# Substitutions in a minibinder against Ixodes basic tail protein

The target was basic tail protein from Ixodes.

Target sequence: MARALFYLFVGLFGAVIGNYNDPNACGQTDYPAPGYSPSCKRQCIDGDNKTQEENYARGTFCFVKYSNDDEALYYLGHCDNGECLPDNRDAYGRPPRQWDDVYHVCEDRRRDTTVKNCTYICMKQKEKYLPREYYYGIYRNSPCKYGDGKTGICRSGLCESPDLFPPIDKGPMTP

Starting binder sequence: MLDELLEALKKAKNEEEARKAARELVEYMLEKYKGEDPKKIYREIILEVEKKIPSAKDYPSAIQVKLVFKELTKQ

All structures and outcomes here are a model's predictions, plausible but not verified by measurement.

## A18V/E50M/K70N

From what the model said, A18V/E50M/K70N likely diminished binding greatly. In the starting binder, Ala18 had rested on target Trp99, Lys70 had lain against target Tyr92, and Glu50 had formed salt bridges with target Arg140 and Arg155. The variant could not be placed reliably, so its contacts are unknown. Neutral methionine cannot form salt bridges, a plausible cost, but that substitution was not isolated. The starting design remained the running best.

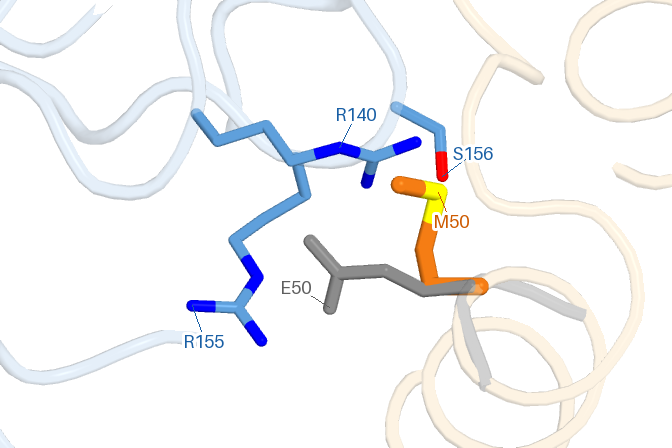
E50M is overlaid on the earlier pose, with the old side chain gray, the new one orange, and target Arg140, Arg155 and Ser156 blue. Only one of the repeated predictions is pictured each time, with dashes for its possible hydrogen bonds; a bond that most other predictions lack is treated as absent in the text.

## D58K/A62T/I63V

The D58K/A62T/I63V variant's predicted grip was looser than before. Binder Asp58 had paired with target Arg140 and hydrogen-bonded to target Ser156, whereas lysine brought a positive charge near that arginine, probably repelling it. Binder Thr62 gained contact with target Ser156 and Leu158, the shorter Val63 lost target Arg94, and the binder shifted. Any of these could have mattered, and no substitution was kept.

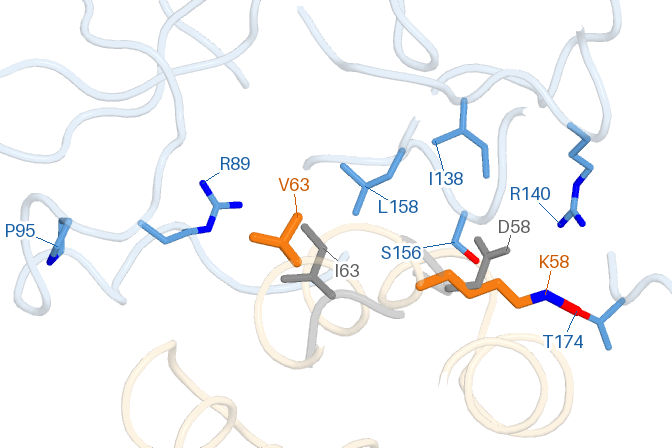
D58K and I63V are shown with target residues including Arg140, Ser156 and Leu158.

## D58Q

Our model suggested that D58Q enhanced recognition of the target. In the binder's fourth helix, glutamine replaced the salt bridge to target Arg140 with a hydrogen bond and still leaned on target Ser156. A neutral polar group apparently sufficed, although the contacts do not explain the gain, especially as binder Lys57 lost its salt bridge to target Asp101. This variant became the running best.

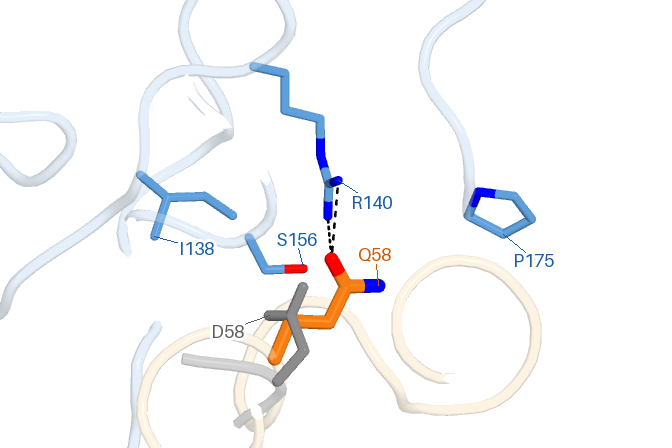
D58Q is shown with target Ile138, Arg140 and Ser156.

## E15P/A56S/Y59V

All told, the E15P/A56S/Y59V variant was predicted to bind more strongly. In the binder's second helix, Glu15 had touched target Trp99, while Pro15 met target Pro95 and Arg97. Nearby, binder Lys13 gained a backbone hydrogen bond to that arginine. Binder Ser56 only grazed target His104, where alanine had sat closely. Binder Val59 gave up tyrosine's contacts with target Thr119, Tyr136 and Leu158 but reached Trp99.

A better nonpolar fit around the target's Pro95–Trp99 loop may explain the gain, though no substitution can take sole credit. All three were carried forward.

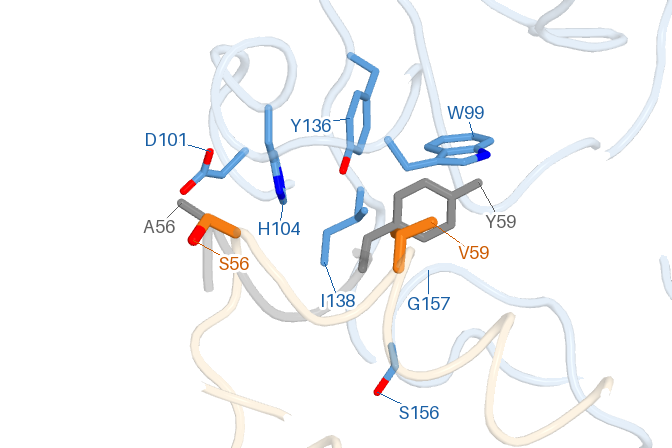
Y59V and A56S are shown with target residues including Trp99, His104 and Tyr136.

## V59A

By the model's account, V59A likely diminished binding sharply. Binder Val59 had nestled against target Trp99 and Gly157. Alanine lost both contacts and made a backbone-to-backbone hydrogen bond with target Ser156, which apparently could not compensate for removing two methyl groups beside the tryptophan ring. Valine stayed.

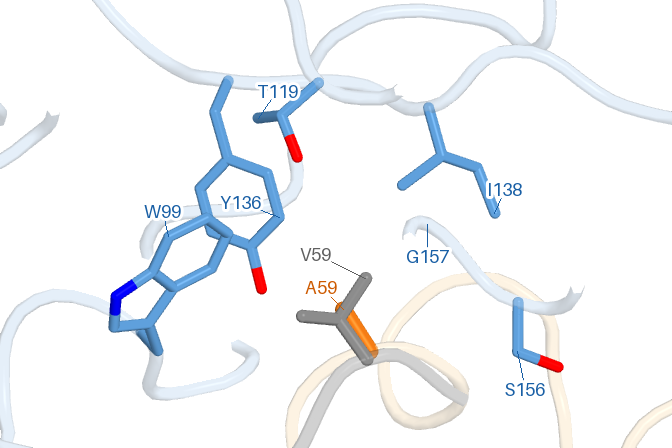
V59A is shown with target Trp99, Ser156 and Gly157 among its neighbours.

## Q58V/P60Y/A62N

The Q58V/P60Y/A62N variant's modelled grip was far looser than before. Binder Val58 could not keep glutamine's hydrogen bond to target Arg140. Binder Tyr60 touched target Trp99 as proline had, and binder Asn62 traded alanine's contact with target Leu158 for a hydrogen bond to Ser156. Losing either glutamine's polar tip or proline's rigidity may have hurt. The running best was unchanged.

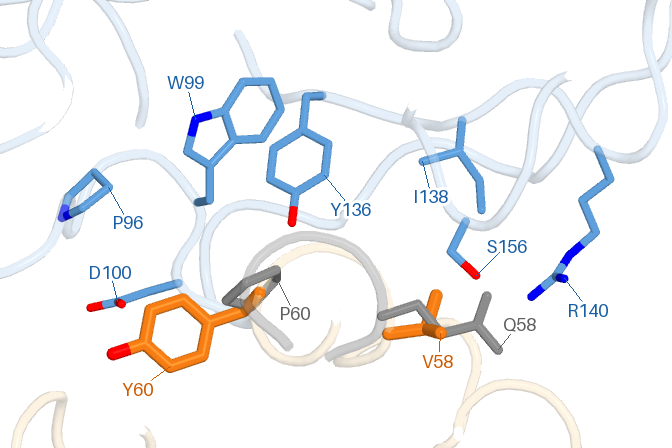
Q58V and P60Y are shown with target residues including Trp99, Arg140 and Ser156.

## K10E

Our model suggested that K10E did not appreciably affect recognition. Neither lysine nor glutamate at this first-helix position made lasting contact with the target, which probably explains why reversing the charge mattered so little. It was not carried forward.

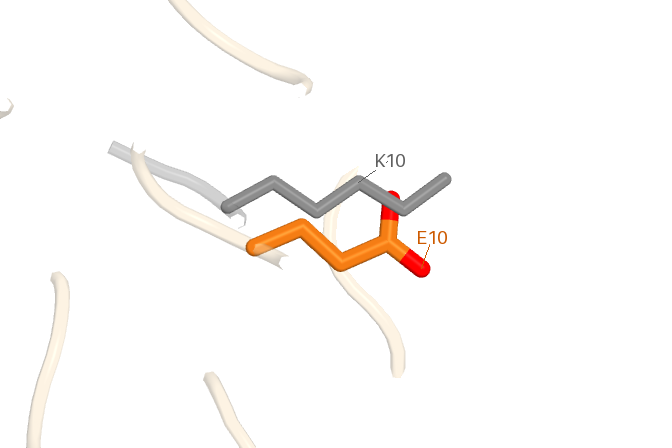
K10E is shown with no target residue near enough to draw.

## P60I

Overall, the P60I variant was expected to bind much more weakly. Both side chains touched target Trp99, so that contact does not explain the drop, although binder Lys13 lost its bond to target Arg97. Proline restricts the backbone and often suits the beginning of a helix. It may have positioned the binder's fourth helix, a reading also consistent with the earlier P60Y variant. Proline stayed.

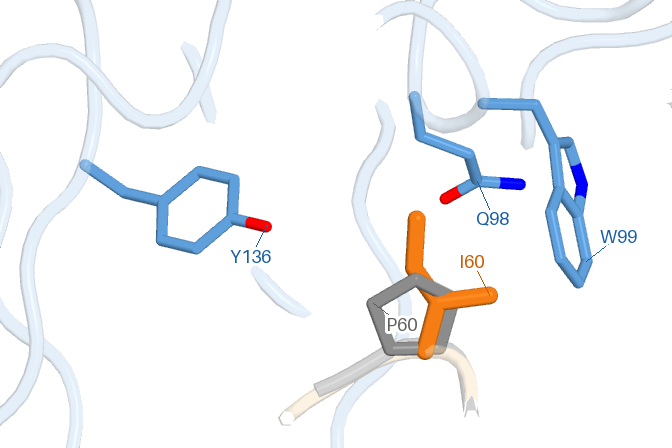
P60I is shown with target Gln98, Trp99 and Tyr136, the old binder overlaid on the new pose.

## S56H

From what the model said, S56H likely weakened binding severely. Serine in this binder loop had only brushed the target, whereas histidine pressed against target Asp101 and His104 and made backbone hydrogen bonds to His104 and Tyr136. However, binder Lys13 lost its bond to target Arg97, and binder Glu50 its packing against target Arg155. The larger residue may have gained local contacts at the expense of the wider fit. Serine was retained.

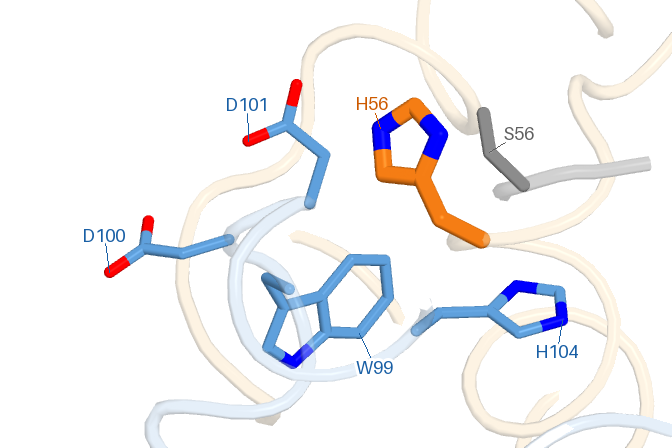
S56H is shown with target Trp99, Asp100, Asp101 and His104.

## I63R

The I63R variant's computed grip was much looser than before. Binder Ile63 had lain against target Trp99 and Leu158, and arginine kept only the leucine. The binder moved, separating its Pro15 from target Pro95 and Arg97. A long, charged side chain probably suited this hydrophobic patch poorly, and isoleucine stayed.

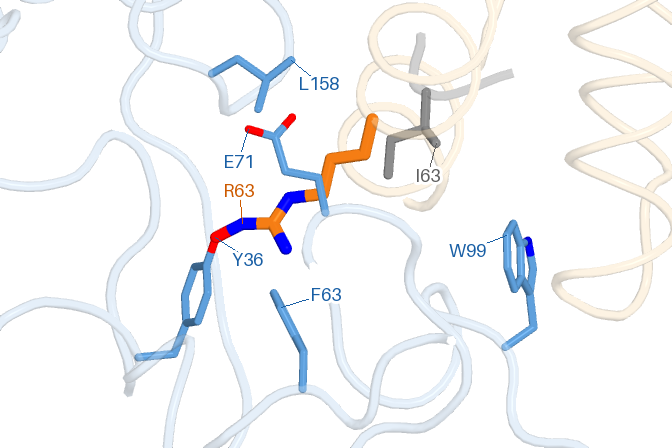
I63R is shown with target residues including Trp99 and Leu158.

## L47D

Our model suggested that L47D improved recognition of the target. In the binder's third helix, leucine had touched target Phe165, while aspartate formed a salt bridge with target Arg155. Hydrogen bonds also appeared from binder Arg43 to the target's Leu164 backbone and from binder Gln58 to target Ser156. Complementing the arginine's charge seemed worth more than the hydrophobic contact. This variant became the running best.

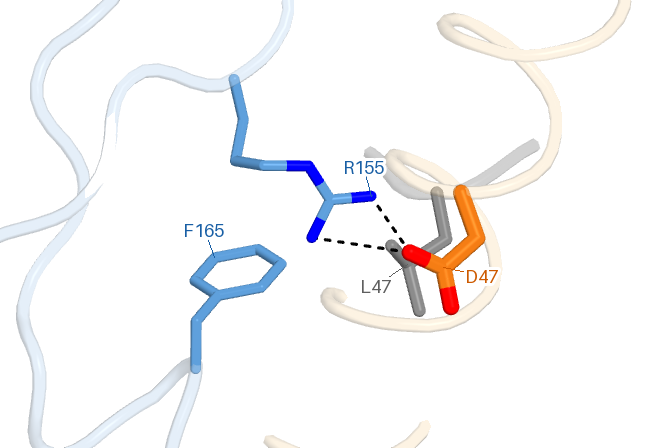
L47D is shown with target Arg155 and Phe165.

## E44Y

All told, the E44Y variant was predicted to bind more weakly. Binder Glu44 had rested against target Met173, but tyrosine found no stable partner. The binder shifted, and its Lys13 and Pro15 lost target Arg97. The bulky ring may have fitted less readily than flexible glutamate, which was retained.

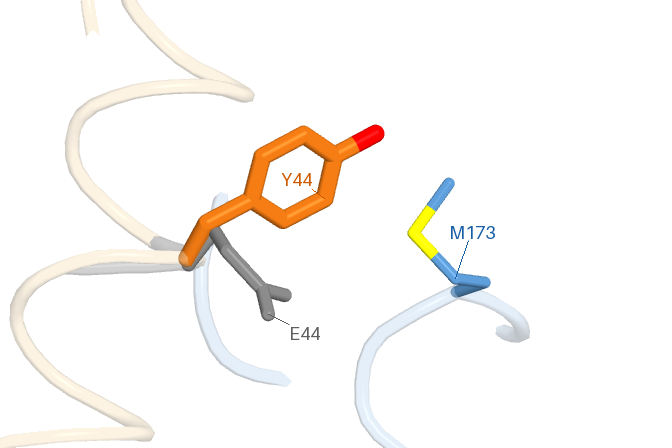
E44Y is shown with target Met173, the old binder overlaid on the new pose.

## I41S/E44Y/Q58Y

According to the model, I41S/E44Y/Q58Y likely diminished binding greatly. Binder Ser41 lost isoleucine's faint contact with target Met173, and binder Tyr44 met target Pro175 instead of that methionine. Binder Tyr58 reached target Ile138 and hydrogen-bonded to Arg140 rather than Ser156. Meanwhile the binder shifted, and its Ser55 and Ser56 lost target Asp108 and His104, respectively, perhaps outweighing the new contacts. Nothing was carried forward.

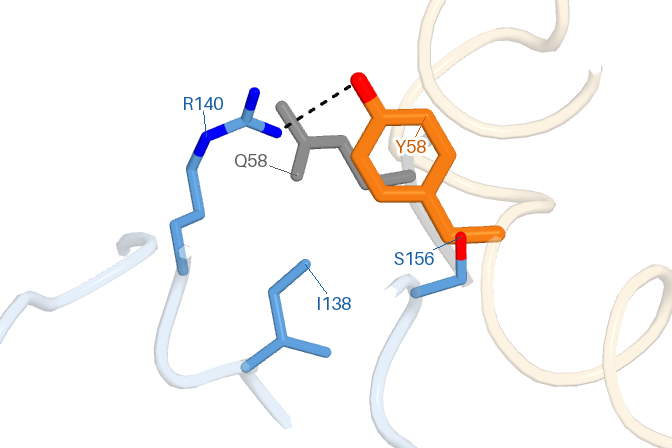
Q58Y is shown with target Ile138, Arg140 and Ser156.

## E36D

The E36D variant's predicted hold was looser than before. Glutamate in this binder loop had lain against target Met173, while aspartate merely skimmed target Pro175. Binder Lys13 again lost its bond to target Arg97. With the charge unchanged, shorter reach was a likely cause, and glutamate stayed.

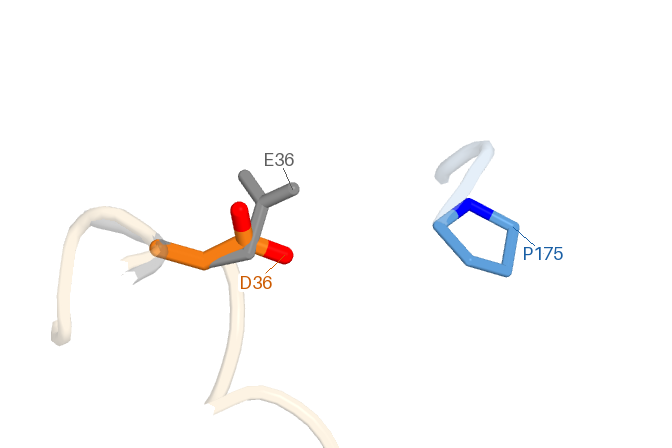
E36D is shown with target Pro175, the old binder overlaid on the new pose.

## E36I/D47Q/K66N

Our model suggested that E36I/D47Q/K66N strongly hindered recognition. Binder Ile36 kept contact with target Met173 and added Thr174 and Pro175. However, binder Gln47 and Asn66 lost the salt bridges to target Arg155 and Glu160, respectively. Those losses probably outweighed the added packing, though the effects were not separated. The running best stood.

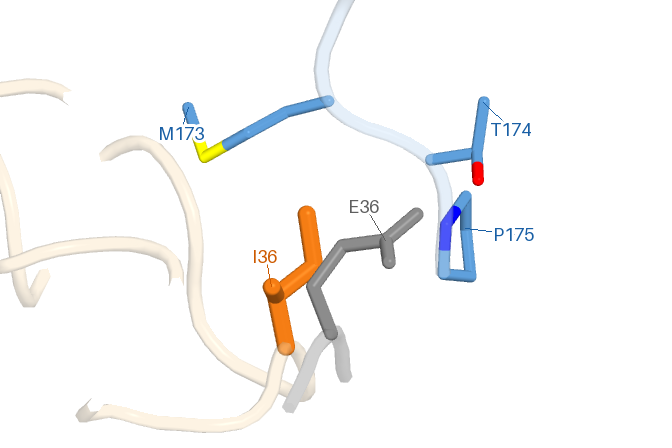
E36I is shown with target Met173, Thr174 and Pro175.

## The resulting design

The best design overall carried E15P/L47D/A56S/D58Q/Y59V and was predicted to bind far better than the start.

Final sequence: MLDELLEALKKAKNPEEARKAARELVEYMLEKYKGEDPKKIYREIIDEVEKKIPSSKQVPSAIQVKLVFKELTKQ

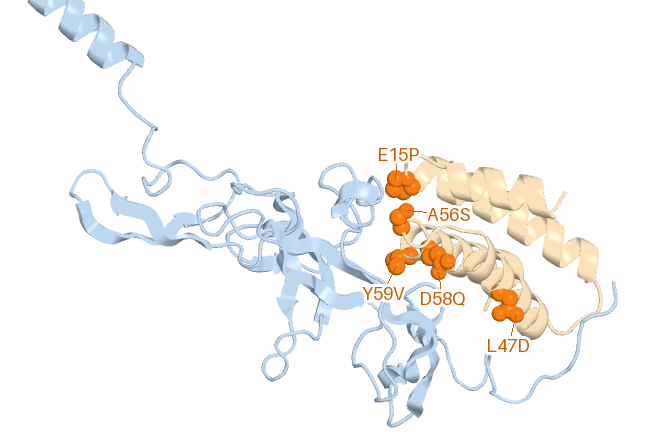
The final complex shows the target in pale blue and the binder in pale orange, with substituted side chains as orange spheres.

## What this target wants from a binder

The predictions favored compact nonpolar side chains around target Trp99 and Leu158, supplied by binder Val59, Pro60 and Ile63. Binder Pro15 and the Lys13 backbone bond engaged target Arg97 nearby. That bond vanished in many poorer variants, though it was never tested alone.

Elsewhere, they favored complementary charges, with binder Asp47 and Glu50 facing target Arg155 and binder Lys66 facing target Glu160. Neutral, polar glutamine suited binder position 58, a small residue suited 56, and glutamates at 36 and 44 reached target Met173. Binder Tyr42, Arg43 and Ile46, never varied, covered the patch at target Leu164 and Phe165.

The predictions argued against shortening binder residues 36 or 59 from their final forms, adding bulk at 44 or 56, replacing proline at 60, and placing a positive charge at 63 or, less certainly, 58. Extra local contacts did not ensure better predicted binding when others were lost across the interface.